The starting design was a nanobody directed at glutathione peroxidase from the Komodo dragon, Varanus komodoensis. Structures and binding effects alike were computed, and nothing was measured experimentally.

Target sequence: MMRVVQKEDDFYSFKVVNIRGKLVSLDKYRGSVSLVVNVASECGYTDSHYKALQKLQRELGPYHFNVLAFPCNQFDQQEPNTNKEIETFARKTYQVTFPMFSKVAVKGTGAHPAFKYLTGENTVGTSAIQLRCN

Starting nanobody, numbered sequentially rather than by an antibody scheme: QVQLVESGGGLVQAGGSLRLSCAASGFTSSIYYAYWYRQAPGKEREWVAAINMRVPYTRYADSVKGRFTISRDNAKNTVYLQMNSLKPEDTAVYYCNVKAQDRYGRTLRYWGQGTQVTVSA

A model of the two together, with the target as the first chain:
């Protein structure tokens, strides 16, 4: 039996679930600059971060730039909401237009593999920058 | 001295109403989120309601939606819980909890002492 081994080279090599539950490939953002953020709805920085991120998306989006927002509850449990509640809050309160993904673990044994590439020292050729709430 | 003081608890008949208050004093940090929790005898403390202190956003536990309303008065540094259509199962000690952020960005959590709410049949 021939075994197909998929080589996971960088952040964009992964598939993730978007905030509405659909599996999507990150490869479509390759070649653009990505600001990868871990957002939280009940963080002391929530208001300032969502406002700044939406401003960046509006101003830089025409220039091959995307905010990629991954809710995460691993930073002092500041994202207790469901994916539906998170999307509703972000869209209604801050008129968010950037892509949002399903809540994800980013550290520890349950961390999504894609995030292991964002914590490494080797950033040569990468177009993704990670920002966390705290 | 930083303090959270709950008030407004008491005994009320089923179908009645109570309004709880949580007054914050002595804070040098910025309160950005407030919560009500409750703990019935023999049960785990459970979340009831949350309010964002900076934007108009609230959340409620399913068991209290439509009956309870959380609100705030930022000028008085006070959070309220209006409890209508009370049921015996709402009987608990109600706790105020706030998150504050100091000038260094650290999250600080504070709890009040609690106020007893008893709903008789």
């Amino acid at each position: 039996m021939m075994r197909v081994v998929q080589k996971e080279d960088d952040f964009y090599s992964f598939k993730v679930v978007n905030i509405r539950g659909k599996l999507v490939s990150l490869d479509k953002y390759r070649g653009s600059v990505s600001l990868v953020v871990n957002v939280a709805s009940e963080c002391g920085y929530t208001d300032s971060h969502y406002k700044a991120l939406q401003k960046l998306q509006r101003e830089l989006g025409p220039y091959h730039f995307n905010v990629l927002a991954f809710p995460c509850n691993q930073f002092d449990q500041q994202e207790p909401n469901t994916n539906k509640e998170i999307e509703t809050f972000a869209r209604k309160t801050y008129q968010v237009t950037f892509p949002m993904f399903s809540k994800v673990a980013v550290k520890g044994t349950g961390a999504h593999p894609a995030f292991k590439y964002l914590t490494g020292e080797n950033t040569v050729g990468t177009s993704a920058i990670q920002l966390r709430c705290n | 001295q930083v303090q959270l003081v709950e008030s407004g608890g008491g005994l009320v008949q089923a179908g009645g109403s109570l309004r709880l208050s949580c007054a914050a004093s002595g804070f040098t940090s910025s309160i950005y989120y407030a919560y009500w929790y409750r703990q019935a005898p023999g049960k785990e403390r459970e979340w009831v309601a949350a309010i964002n202190m900076r934007v108009p956003y609230t959340r409620y536990a399913d068991s209290v939606k439509g009956r309870f309303t959380i609100s705030r008065d930022n000028a008085k540094n006070t959070v309220y819980l209006q409890m209508n259509s009370l049921k015996p199962e709402d009987t608990a000690v109600y706790y105020c909890n706030v998150k504050a952020q100091d000038r260094y960005g650290r999250t600080l959590r504070y709890w009040g002492q609690g106020t007893q709410v008893t709903v008789s049949a």

In CDR1, Tyr32 lay against the target's Cys43 and Gly44, while Tyr33 and Tyr35 met its Glu42. In CDR2, Arg54 hydrogen-bonded to the target's Gly44 backbone, Val55 and Tyr57 rested on its helical Thr93 and Phe89, and Arg59 engaged its Glu42 and Asn81. From CDR3, Lys99, Gln101 and Arg109 reached the target's Glu42 backbone, Tyr45 and Asp76, respectively.

## Step 1: Tyr35

The first substitution, isoleucine in place of Tyr35, was predicted to reduce binding. The tyrosine had packed against and hydrogen-bonded to the target's Glu42. Isoleucine is shorter and has no hydroxyl, which may explain the loss, though the variant could not be placed reliably. Tyr35 stayed.

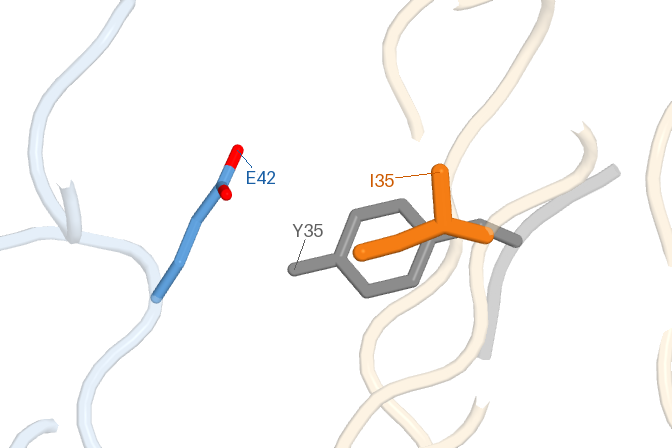
Isoleucine (orange) in place of Tyr35 (gray), beside the target's Glu42 (blue). In every panel, a dashed line is a polar contact in that particular model; the text follows the consensus of the predictions, so the two can differ.

## Step 2: Tyr32

When phenylalanine was introduced in place of Tyr32, the predicted complex was tighter. Both rings lay on the target's Cys43 and Gly44, so the contacts did not explain the gain. Possibly the hydroxyl had been shielded from water without finding a partner. Phe32 entered the parent sequence, the best design so far.

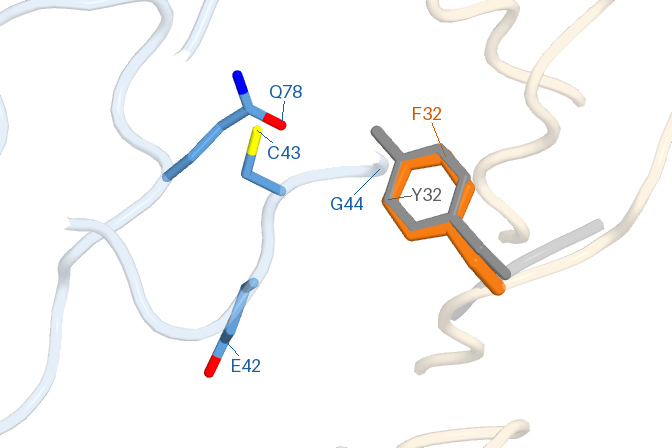
Phenylalanine in place of Tyr32, near the target's Glu42, Cys43, Gly44 and Gln78.

## Step 3: Asn52

With aspartate in place of Asn52, the binder was predicted to hold the target about as firmly. Either residue only grazed the target's Ser41 and Phe89. Neighbouring binder residues gained some contacts and lost another, with no net benefit, and Asn52 was retained.

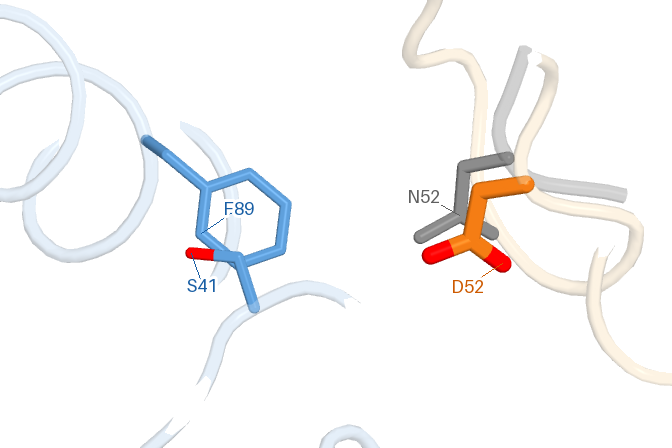
Aspartate in place of Asn52, with the target's Ser41 and Phe89.

## Step 4: Tyr33

Methionine in place of Tyr33 enhanced predicted binding. It packed against the target's Glu42 as tyrosine had, but CDR2 rearranged its contacts. Asn52 bonded to the target's Ser41 backbone, Tyr57 met that serine, Val55 traded Thr93 for the target's Asp47, and Arg59 released the target's Asn81. The flexible side chain may have let the binder settle better. Met33 was carried forward.

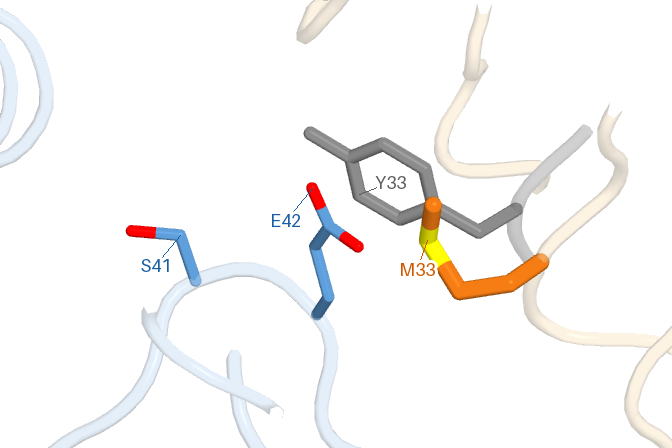
Methionine in place of Tyr33, with the target's Ser41 and Glu42.

## Step 5: Arg59

When leucine was put in place of Arg59, the modelled complex was far weaker. Arginine had formed a salt bridge with the target's Glu42 and rested on its Pro80. No dependable binding position emerged for the variant, plausibly because leucine cannot pair with a charge. Arg59 stayed.

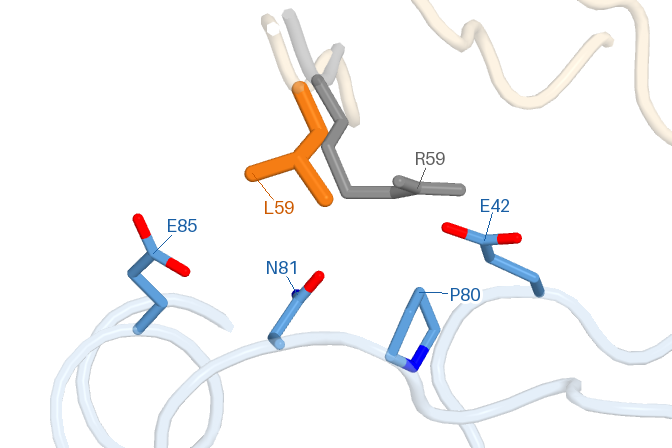
Leucine in place of Arg59, with the target's Glu42, Pro80, Asn81 and Glu85.

## Step 6: Pro56

With glutamate in place of Pro56, the binder's predicted hold was about the same. Proline brushed the target's Phe89, and glutamate brushed its Thr93 as well, suggesting a position at the rim of the interface. The parent sequence was unchanged.

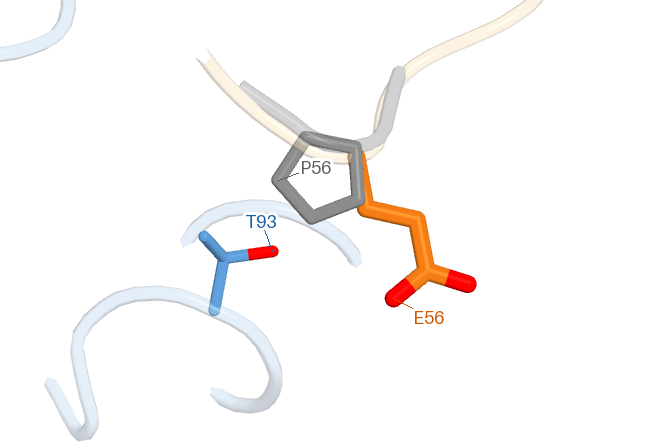
Glutamate in place of Pro56, near the target's Thr93.

## Step 7: Tyr57

For histidine in place of Tyr57, the prediction was reduced binding. Tyrosine had packed against the target's Ser41, Glu42 and Phe89 and hydrogen-bonded to Glu42 and Asn81. Histidine kept the Glu42 and Phe89 contacts but lost Ser41 and Asn81, probably for lack of reach. Tyr57 remained.

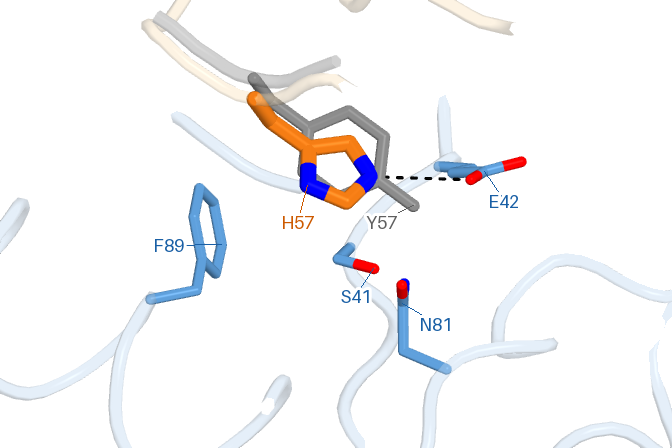
Histidine in place of Tyr57, with the target's Ser41, Glu42, Asn81 and Phe89.

## Step 8: Phe32

When valine was introduced in place of Phe32, the predicted complex was much weaker. Valine still met the target's Gly44 but no longer its Cys43, apparently being too short to cover both. A bond gained between the binder's Lys99 and the target's Glu42 backbone did not compensate, and Phe32 stayed.

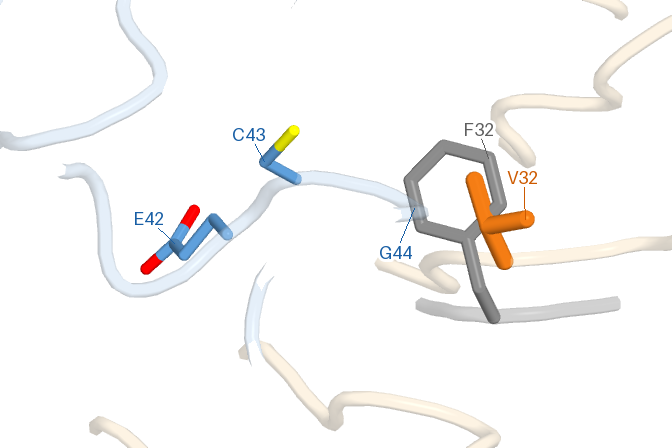
Valine in place of Phe32, with the target's Glu42, Cys43 and Gly44.

## Step 9: Arg59

With proline in place of Arg59, the binder was predicted to hold the target far less firmly. The salt bridge to the target's Glu42 and the packing on its Pro80 gave way to glancing contact with Glu42 and Asn81. Proline may also have strained the backbone, but like leucine it lacked arginine's length and charge. It was discarded.

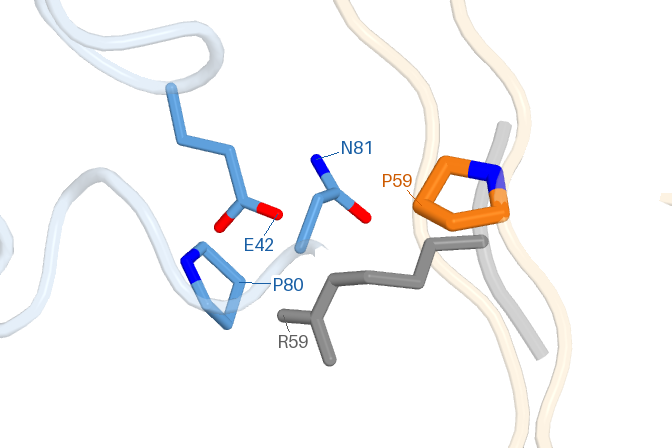
Proline in place of Arg59, with the target's Glu42, Pro80 and Asn81.

## Step 10: Phe32

Threonine in place of Phe32 reduced predicted binding. Like valine, it kept the target's Gly44 and lost Cys43, again suggesting the need for a broad ring. The binder's Lys99 gained a backbone bond and its Asn52 lost one. The contacts did not explain why the penalty was milder than valine's. Phe32 was kept.

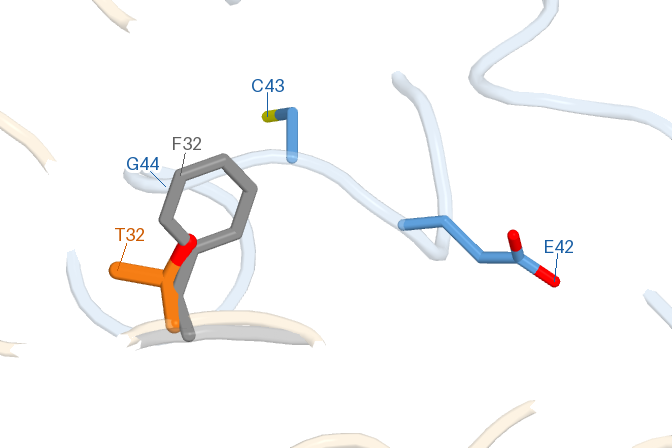
Threonine in place of Phe32, with the target's Glu42, Cys43 and Gly44.

## Step 11: Pro56

When aspartate was put in place of Pro56, the modelled complex was essentially no different. Proline had skimmed the target's Phe89, and aspartate skimmed both Phe89 and Thr93. Neither acid appeared to find a useful partner here, and Pro56 stayed.

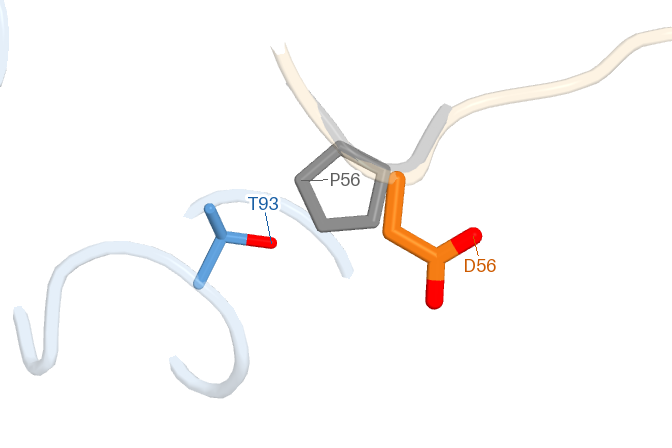
Aspartate in place of Pro56, near the target's Thr93.

## Step 12: Tyr57

With arginine in place of Tyr57, the binder's predicted hold was far weaker. Arginine hydrogen-bonded to the target's Ser41 and Asn81 and lay on Phe89, but lost tyrosine's contacts with Glu42 despite its positive charge. The binder's Asn52, Val55 and Lys99 also lost contacts, although Phe32 gained one. A flexible chain seemed a poor replacement for the ring, and Tyr57 remained.

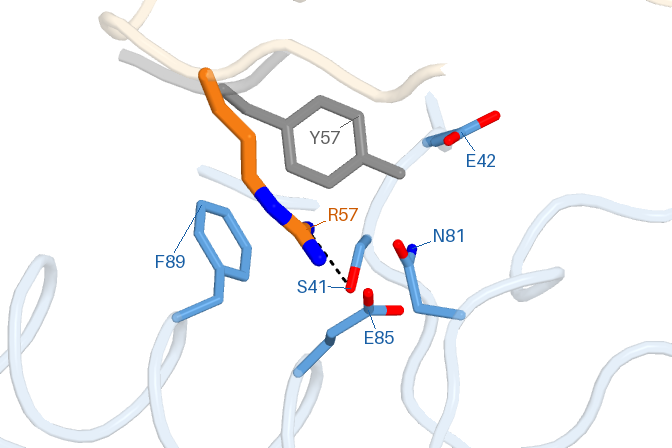
Arginine in place of Tyr57, with the target's Ser41, Glu42, Asn81, Glu85 and Phe89.

## Step 13: Asn52

Glutamine in place of Asn52 did little to predicted binding. The longer amide bonded to the target's backbone at Cys43 instead of Ser41, apparently an even exchange. The parent sequence kept Asn52.

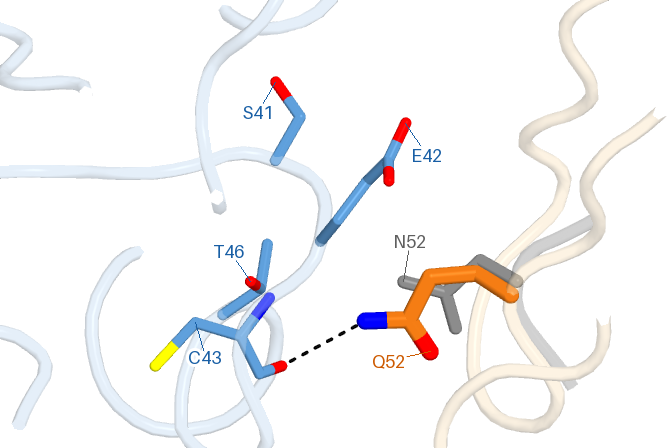
Glutamine in place of Asn52, with the target's Ser41, Glu42, Cys43 and Thr46.

## Step 14: Val55

When alanine was introduced in place of Val55, the predicted complex was far tighter. Valine had packed against the target's Asp47 and Phe89, while alanine kept only Asp47. The binder's Asn52 gained a bond to the target's Cys43 backbone, and Arg54 packed against the target's Gly44 as Gln101 left it. Removing bulk may have let CDR2 sit closer. Ala55 joined the parent sequence.

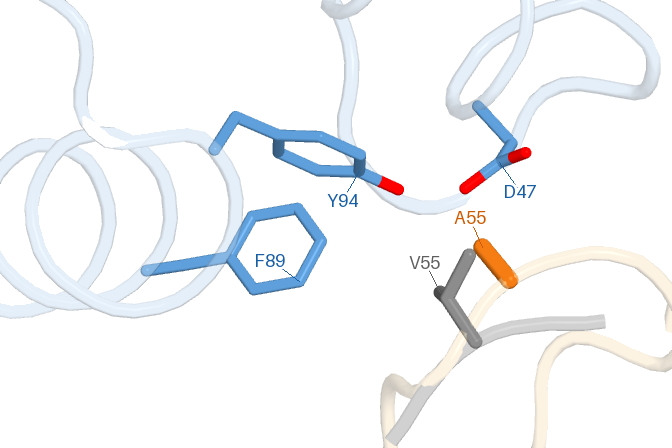
Alanine in place of Val55, with the target's Asp47, Phe89 and Tyr94.

## Step 15: Ala34

With threonine in place of Ala34, the binder was predicted to hold the target about as firmly. Neither residue made lasting contact with the target, which probably left the added hydroxyl nothing to contribute. Ala34 stayed.

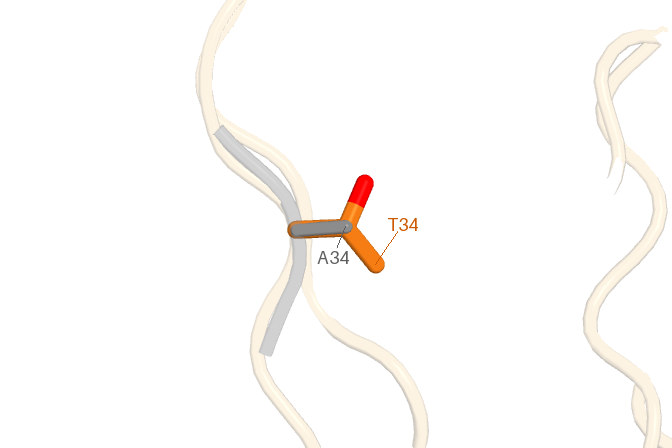
Threonine in place of Ala34, with no target residue close enough to draw.

## Step 16: Arg54

For leucine in place of Arg54, the prediction was no appreciable change in binding. Leucine preserved the packing on the target's Gly44 but lost the hydrogen bond to its backbone, suggesting that this bond and the charge were dispensable. Arg54 was retained.

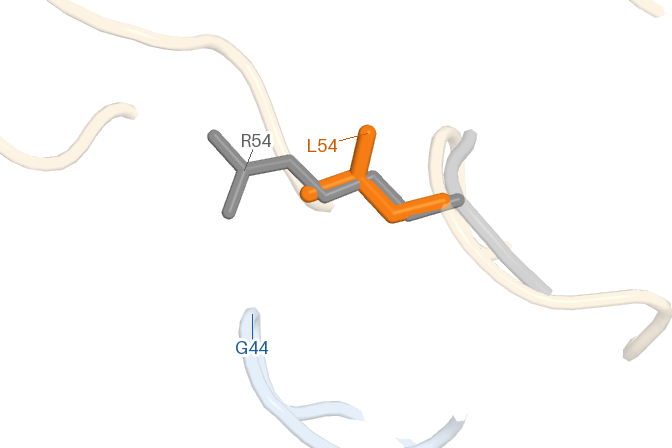
Leucine in place of Arg54, beside the target's Gly44.

## Step 17: Tyr57

When phenylalanine was put in place of Tyr57, the modelled complex was far weaker. The ring packed against the target's Ser41, Glu42, Asn81 and Phe89, but the hydrogen bonds to Glu42 and Asn81 vanished with the hydroxyl. Histidine, the only replacement to keep the Glu42 bond, had suffered least, suggesting that this bond mattered especially. Tyr57 stayed.

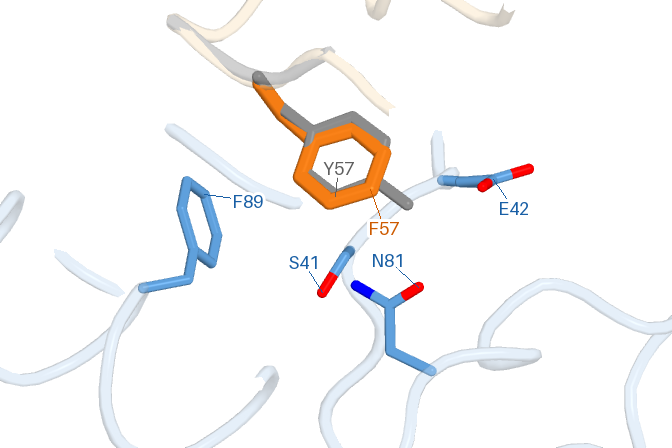
Phenylalanine in place of Tyr57, with the target's Ser41, Glu42, Asn81 and Phe89.

## The final design

The best design carried Phe32, Met33 and Ala55. Its predicted binding was far stronger than the starting design's, and its interface was modelled with confidence.

Final sequence: QVQLVESGGGLVQAGGSLRLSCAASGFTSSIFMAYWYRQAPGKEREWVAAINMRAPYTRYADSVKGRFTISRDNAKNTVYLQMNSLKPEDTAVYYCNVKAQDRYGRTLRYWGQGTQVTVSA

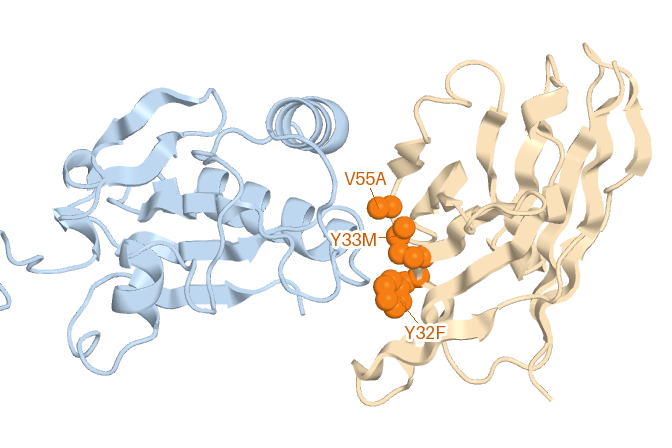
The whole final complex, with the target pale blue, the binder pale orange and the side chains that differ from the start as orange spheres.

## What this target wants

The predictions favored a binder built around the target's Glu42, with hydrogen bonds from Tyr35 and Tyr57, a salt bridge from Arg59 and packing from Met33. They also favored a nonpolar aromatic ring at binder position 32, spanning the target's Cys43 and Gly44, and a small side chain at 55, against its Asp47. The binder's Lys99 and Arg109 formed salt bridges with the target's Asp76 in the final model, but were never varied. Binder positions 34, 52, 54 and 56 tolerated the substitutions tried without gaining from them.

The predictions argued against small branched residues at 32, uncharged replacements at 59 and isoleucine at 35. At 57, histidine, arginine and phenylalanine all fell short of tyrosine. Removing a tyrosine hydroxyl improved predicted binding at 32, where it had no hydrogen bond to the target, and sharply weakened it at 57, where it had partners.